Q: The target is the bacterial toxin RelG: MRAQGHPWKLEFRAGAQRALEGLAQRNPHIASKLIQKIQWLRKNVDSIRHEKLRGREEYSLHFGQYRVLYELDWTQQRIVIVRVGAHNAAYRG

The starting design is an antibody Fv: VH: QVQLVQSGAEVKETGESLNISCKVSGNSFTDRFISWVRQMPGNGLEWMGRIELFESETNYRPSFQGHVTISADKSTSTAYLQWRSLKASDTAMYYCARLLLMLELLLSDDPDDDIWGQGTMVTVSS VL: EIVMTQSPLTLPVTPGAPASISCRSSQSVLKLGGKILLDWYLQKPGQSPQLLIYLLSNRASGVPDRFSGSGSGTDFTLKISRVEAEDVGVYYCMQLGSKFDFGQGTRLEIK

Predicted starting complex, target first:
């Protein structure tokens, strides 16, 4: 039996929201997989090694050619999804 | 605890301008998107458009584009719906709402409820 | 823009009887991660609308289990197993895959 902790809250910056909504229209299959990866991140925040971007405050989650940039607020148990995009586009921000 | 509080009912004549408001009350980081929904007398709900409160990015249903202006003041957490020249057909109940977005619904095991303002009745006589 | 068409538009029901409301979309409602982006709203007399069912079949907080949603593709159904007086109001389906499109509403009445 596994004890469940308090779930982390997910928030989306406006740009990330738009990017995922747009991807959902263009390629629902890829959007579905990205959403599953974000859900996996939320459920595993406490147990995974977060990949911090060099010289930035954001972390990066990878899925194929796509990157999800996020910030963590450990005090509020909050994940803020800052940007979503294809590899090069996610970094231009 | 979060509430959307709308400005009071309006009785106007055709050709007049109008600005109605929707203030987000309470502390909520997740209430960045506010939608406006029209309900004409005896009719159903019609999504008009939305605004992201802090970046002021708007999205309109095409049939409303150019007919109303959606705006916000982030310092007061208030969204606005504005007409430059009212028509009799603008007579309706107008709701602001914090509607749950697809990502919130898909990524939450137990999502918060959406939040609706109390409505603002606008009556336009010719 | 997706046109959502409900039937019937008015549904008189004897208390305790079941009720069924149909919603048909002009194109398939978006499905992401196995979830169909279709919600149901209830607007009780004199009140603002409230979320009733989200993602096809999930009851919102406080919604009794006599309410259930189902469907796929373009055809969706809300069922009430035993209608109670408090269930009076206008029911709307809504798709949220791109913008928000409401159905025209079904008025549930007690007869």
């Amino acid at each position: 039996m596994r004890a469940q902790g308090h779930p982390w809250k997910l928030e989306f910056r406006a740009g990330a929201q738009r990017a995922l909504e747009g991807l959902a229209q263009r390629n629902p299959h890829i959007a579905s997989k990205l959403i599953q990866k974000i859900q996996w991140l939320r459920k595993n925040v406490d147990s995974i090694r977060h990949e911090k971007l060099r010289g930035r405050e954001e972390y990066s989650l990878h899925f194929g050619q796509y990157r999800v940039l996020y910030e963590l607020d450990w005090t509020q148990q909050r994940i803020v999804i800052v940007r979503v995009g294809a590899h090069n586009a996610a970094y231009r921000g | 605890q979060v509430q959307l509080v709308q400005s009071g009912a309006e009785v106007k004549e055709t050709g007049e301008s109008l600005n109605i408001s929707c203030k987000v009350s309470g502390n909520s980081f997740t209430d960045r998107f506010i939608s406006w929904v029209r309900q004409m007398p005896g009719n159903g709900l019609e999504w008009m458009g939305r605004i992201e409160l802090f970046e002021s990015e708007t999205n309109y249903r095409p049939s409303f584009q150019g007919h109303v202006t959606i705006s916000a003041d982030k310092s007061t957490s208030t969204a606005y719906l504005q007409w430059r020249s009212l028509k009799a057909s603008d007579t309706a109940m107008y709701y602001c709402a914090r509607l749950l977005l697809m990502l919130e619904l898909l990524l939450s095991d137990d999502p918060d409820d959406d939040i609706w303002g109390q409505g603002t009745m606008v009556t336009v006589s010719s | 823009e997706i046109v959502m068409t409900q039937s019937p538009l008015t549904l008189p029901v004897t208390p305790g009887a079941p009720a069924s409301i149909s919603c048909r979309s002009s194109q398939s409602v978006l499905k992401l991660g196995g979830k169909i982006l279709l919600d149901w709203y209830l607007q009780k007399p004199g009140q603002s609308p409230q979320l009733l069912i989200y993602l096809l079949s999930n009851r919102a907080s406080g919604v009794p289990d006599r309410f259930s949603g189902s469907g796929s593709g373009t055809d969706f159904t809300l069922k009430i197993s035993r209608v109670e007086a408090e269930d009076v109001g206008v029911y709307y389906c809504m798709q949220l895959g791109s913008k928000f499109d409401f159905g025209q509403g079904t008025r549930l009445e007690i007869k």

How does it sit?

A: It lies across two target helices and the neighbouring strand. VH L103 and VH L107, in CDR-H3, cover a hydrophobic patch around the target's F12 and I35. VH R50 forms a salt bridge with E21 and VH E57 with R18, while VL L30 and VL L32, in CDR-L1, rest against P28. Binder residues carry a VH or VL label, the others are the target's, and numbering is sequential along each chain. All structures and binding effects here come from prediction, not laboratory measurement.

Q: What verdict would you give the first trial, VH E55I + VL L32F?

A: Unfavourable; predicted binding falls sharply. VH E55 only grazed A14, whereas VL L32 nestled against A24, P28 and I35. The variant has no reliable pose, so neither mutation can be singled out.

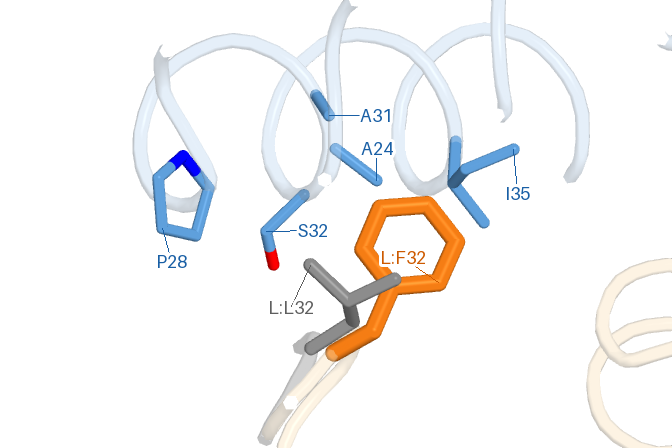
VL L32F near the target's A24, P28 and I35, with the old side chain gray, the new one orange and target residues blue. Only one of the repeated predictions is pictured each time, with dashes for its possible hydrogen bonds; the description keeps to bonds found in a majority of the models.

Q: Does VH F29L + VL K31Q weaken binding?

A: No, predicted binding looks unaffected. The smaller VH L29 gives up the ring's contacts with E11 and R78, and VL Q31 brushes S32 much as the lysine did. VH R32 also leaves the like-charged R13, which may offset the loss.

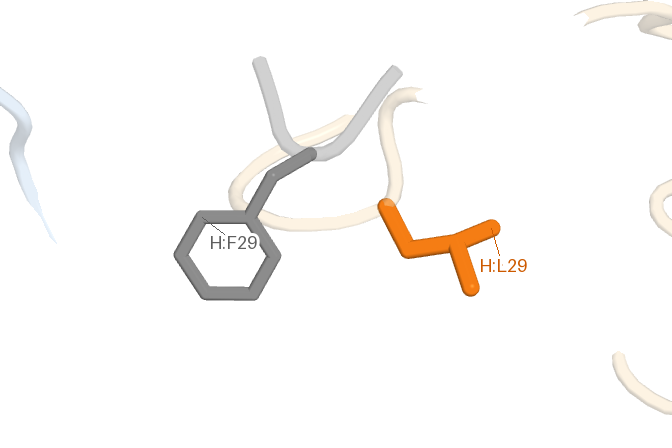
VH F29L, with the old binder laid onto the new pose and no target residue close enough to draw.

Q: Any binding benefit from VH D31N + VL S98K?

A: Yes, a predicted benefit, and this becomes the working design. VL S98 hardly reached Q25, but the longer lysine lies against E21, where positive charge may be welcome. VH 31 makes no steady contact either way, and VH L103 slips off I35. The lysine is the likelier contributor, though it isn't tested alone.

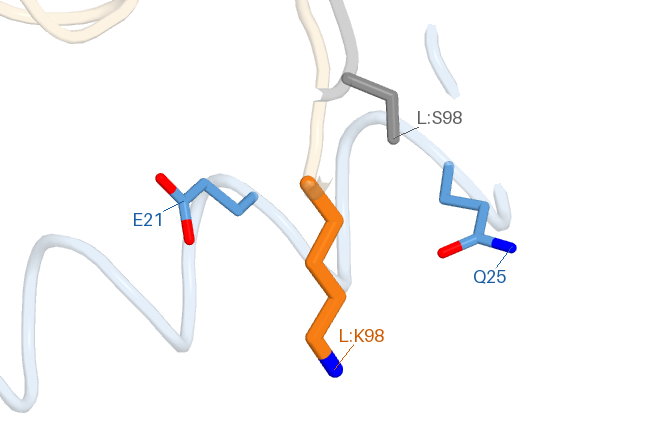
VL S98K beside the target's E21 and Q25.

Q: Is the VH L103R + VL L32N version a better binder than the working design?

A: No, it's predicted to be far poorer, with no dependable pose. VH L103 sat against F12, Q17 and L20, and VL L32 against A24, P28 and I35. Charged or polar groups probably suit these largely nonpolar surfaces badly.

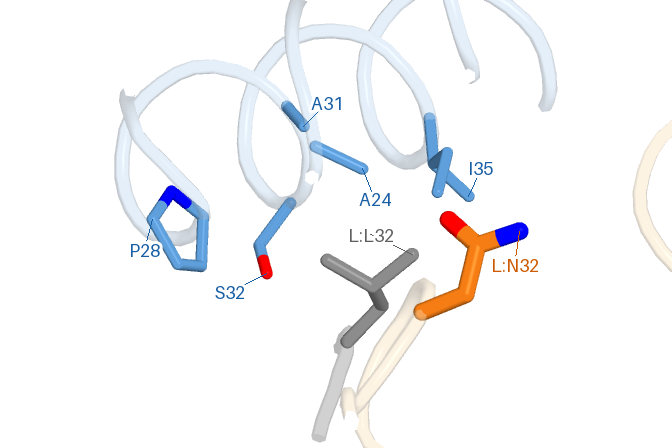
VL L32N laid onto the earlier pose, near the target's A24, P28 and I35.

Q: What's the verdict on VH L106Y + VL K31Q?

A: Unfavourable, with weaker predicted binding. VH L106 was only skimming I35 and Q39; tyrosine presses on I35 and hydrogen-bonds to S32. However, VH L107 loses its backbone hydrogen bond to R42, VL L30 leaves P28 and VL L32 leaves I35. VL Q31 stays marginal and was tolerated earlier, so the bulky ring may be displacing its neighbours.

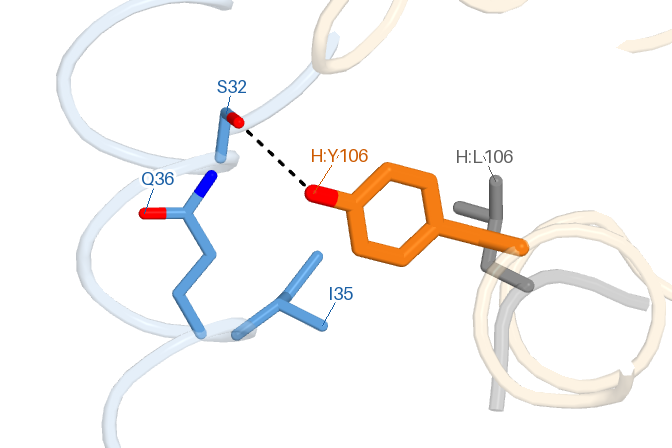
VH L106Y beside the target's S32, I35 and Q36.

Q: What happens to binding with VH L106D + VL L30F?

A: It probably deteriorates badly, and the prediction settles on no pose. Aspartate would bring charge near the hydrophobic I35, and phenylalanine might crowd A24 and P28, where VL L30 fitted. Either could be responsible.

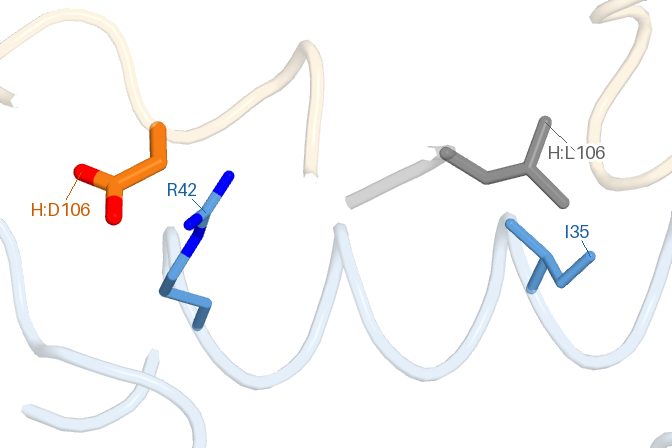
VH L106D laid onto the earlier pose, near the target's I35 and R42.

Q: How would you judge VH F33E + VH R50Q?

A: Unfavourable; predicted binding goes down. VH E33 hydrogen-bonds to Q17 and forms a salt bridge with R18, but the ring that covered A14 and Q17 is gone, as is the bridge from VH R50 to E21. The new polar contacts apparently don't repay those losses.

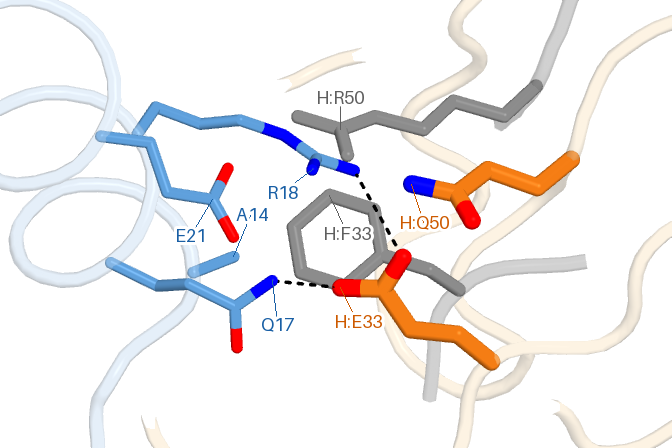
VH F33E + VH R50Q among the target's A14, Q17, R18 and E21.

Q: Does VL L32F + VL G33S weaken binding?

A: Yes, in the prediction it does. VL F32 keeps A24 and P28 but trades I35 for S32. Serine loses the backbone hydrogen bond that VL G33 made to S32, and VL L30 leaves P28. This loop may have little room for larger residues.

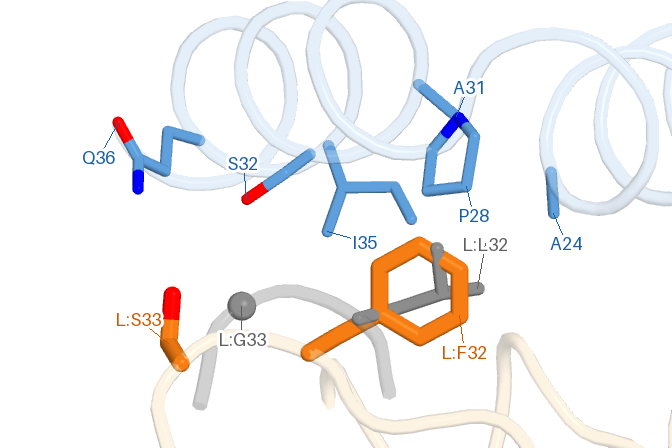
VL L32F + VL G33S near the target's A24, P28, S32 and I35.

Q: Is anything gained from VH E52T + VH E55D?

A: No predicted benefit, and no harm. Both positions turn from A14 to R18, threonine making a hydrogen bond and aspartate a salt bridge. Such bonds may gain little because they replace bonds to water.

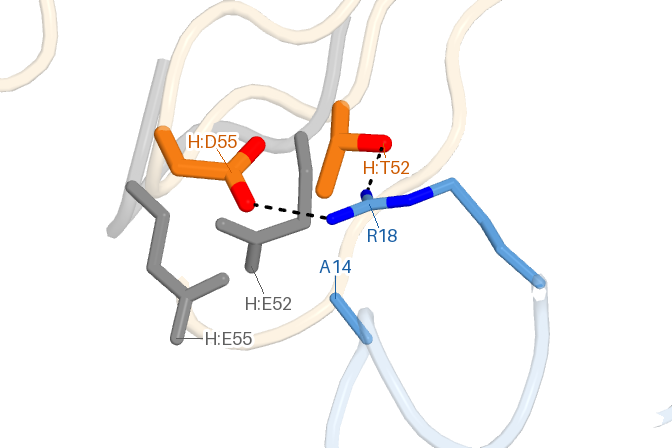
VH E52T + VH E55D beside the target's A14 and R18.

Q: Does VH F29W + VH E52I make a better binder?

A: No, a poorer one in the model. VH 29 has no steady contact before or after, while VH I52 keeps A14 and adds R18. The contacts don't explain the drop, though removing an acid near an arginine could matter.

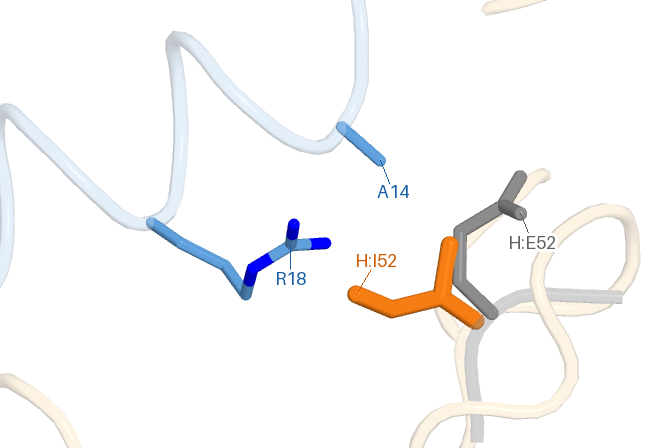
VH E52I beside the target's A14 and R18.

Q: What's the verdict on VH R50Y + VL L32H?

A: Unfavourable, with much weaker predicted binding. Tyrosine reduces the E21 salt bridge to a hydrogen bond. Histidine keeps A24 and P28 but exchanges I35 for a hydrogen bond to S32, and VL L30 leaves P28. Lost charge pairing and lost hydrophobic contact may both count.

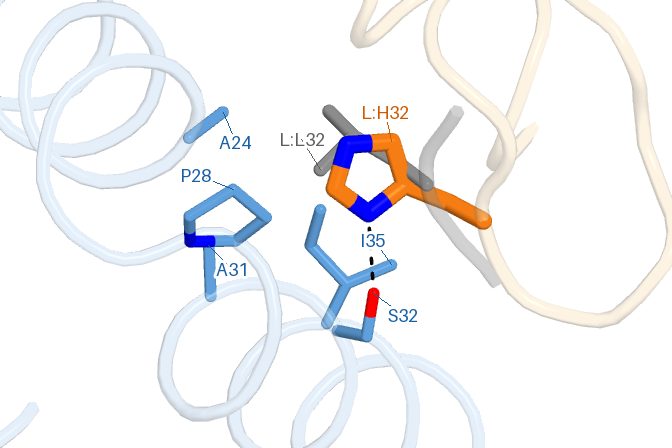
VL L32H near the target's A24, P28, S32 and I35.

Q: What happens when the binder carries VH L106D + VL L32F?

A: Binding probably deteriorates severely, and no trustworthy pose emerges. Both leucines lay near I35. VL F32 still allowed a pose alongside VL S33, so suspicion falls on the aspartate, without clearing the ring.

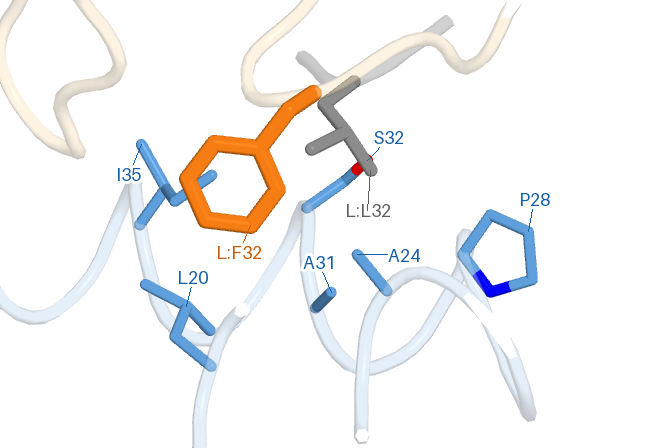
VL L32F laid onto the earlier pose, near the target's L20, A24, P28 and I35.

Q: What verdict would you give VH L101Y + VH L106N?

A: Unfavourable; predicted binding drops steeply and the pose is uncertain. Tyrosine adds bulk where VH L101 met Q17, and asparagine puts a polar group near I35. VH L106 may matter more than its light contact suggests, perhaps by shaping CDR-H3.

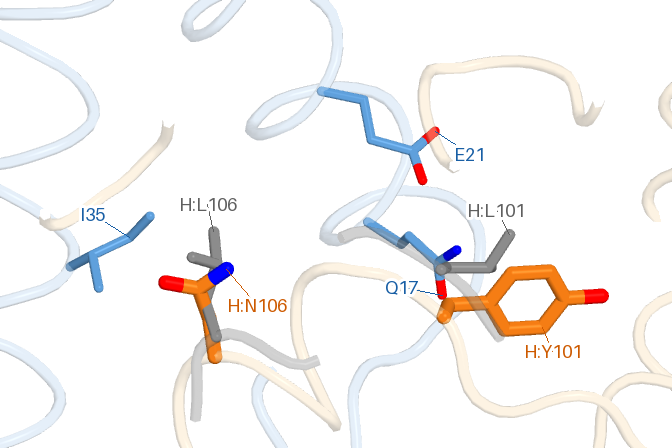
VH L101Y + VH L106N near the target's Q17, E21 and I35.

Q: Does VH E52L + VL L30I weaken binding?

A: Yes, greatly, according to the prediction. VH L52 still touches A14, but VL I30 loses A24 and P28, perhaps because isoleucine branches closer to the backbone. VH F33 also leaves A14, and VH L101 leaves Q17, so the damage spans both chains.

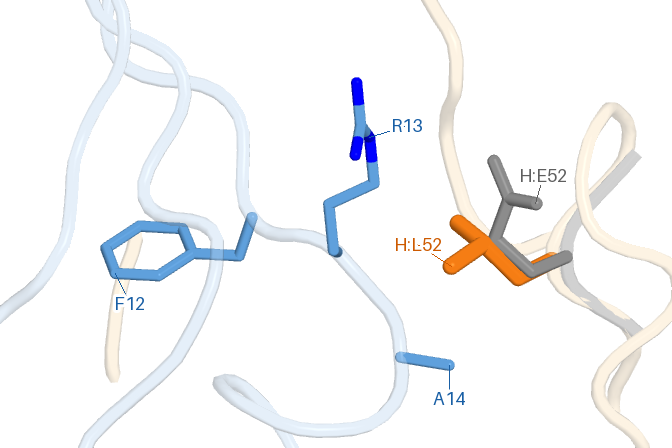
VH E52L near the target's F12, R13 and A14, with the old binder laid onto the new pose.

Q: Any binding benefit from VH E57Q + VL L32I?

A: Neither benefit nor harm is predicted. VH Q57 gives up the R18 salt bridge and rests on A14. VL I32 holds A24 and P28, swapping I35 for S32. New hydrogen bonds, from VH E55 to the A14 backbone and from the VH L107 backbone to Q39, may compensate.

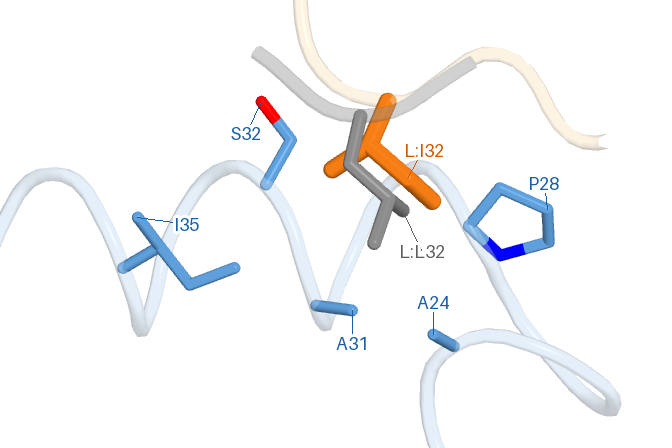
VL L32I near the target's A24, P28, S32 and I35.

Q: Is VH N59D + VH L101I better than the working design?

A: No, it's expected to bind less well. VH 59 goes from no steady contact to a salt bridge with R18, and VH I101 meets Q17 as leucine did. The contacts leave the decline unexplained.

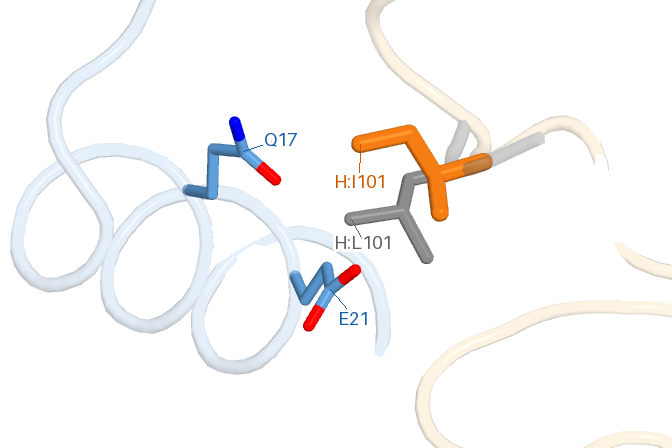
VH L101I beside the target's Q17 and E21.

Q: What's the verdict on VH F33W + VH E57D?

A: Favourable: predicted binding improves, and this becomes the working design. Tryptophan keeps A14 and Q17 and extends to R18. The shorter VH D57 retains the R18 salt bridge and adds A14. VH E55 hydrogen-bonds to the A14 backbone, and VH L103 regains I35 as VL L32 loses it. Broader coverage with the charge pair intact plausibly helps, but the credit can't be divided.

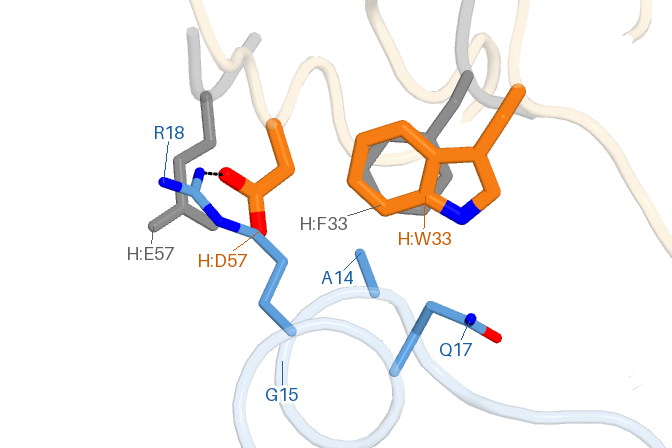
VH F33W + VH E57D around the target's A14, G15, Q17 and R18.

Q: What happens to binding with VH D113S + VL K98M?

A: It probably stays level, so the working design stands. VH 113 has no steady contact in either form. Methionine lies against E21 and G22 just as lysine does, suggesting that reach matters more than charge at VL 98.

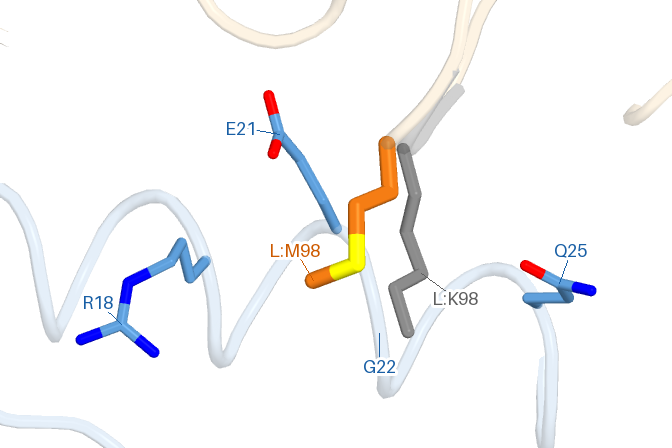
VL K98M near the target's R18, E21, G22 and Q25.

Q: Which design comes out best overall?

A: The one carrying VH D31N + VH F33W + VH E57D + VL S98K. Its modelled interface is confident, and it is predicted to bind better than the start: VH: QVQLVQSGAEVKETGESLNISCKVSGNSFTNRWISWVRQMPGNGLEWMGRIELFESDTNYRPSFQGHVTISADKSTSTAYLQWRSLKASDTAMYYCARLLLMLELLLSDDPDDDIWGQGTMVTVSS VL: EIVMTQSPLTLPVTPGAPASISCRSSQSVLKLGGKILLDWYLQKPGQSPQLLIYLLSNRASGVPDRFSGSGSGTDFTLKISRVEAEDVGVYYCMQLGKKFDFGQGTRLEIK

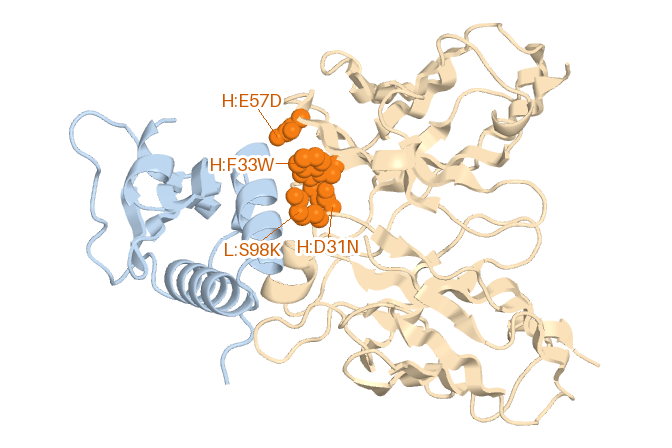
The final complex, with the target pale blue, the binder pale orange and side chains that differ from the start as orange spheres.

Q: What does this target want from a binder?

A: The predictions favour leucines at VH 103 and VH 107 over the patch around F12 and I35, with leucine kept nearby at VH 101 and VH 106. Against A24 and P28, they favour leucine at VL 30 and leucine or isoleucine at VL 32, followed by VL G33 for its backbone bond to S32.

Along A14 to G22, they favour a large aromatic at VH 33, an acid at VH 57 facing R18, arginine at VH 50 facing E21, a polar residue at VH 52 and a long side chain at VL 98.

They disfavour polar replacements for the CDR-H3 leucines, rings at VL 30 or VL 32, and giving up hydrophobic contact for extra hydrogen bonds or salt bridges. Because mutations come in pairs, each single-position preference remains an inference.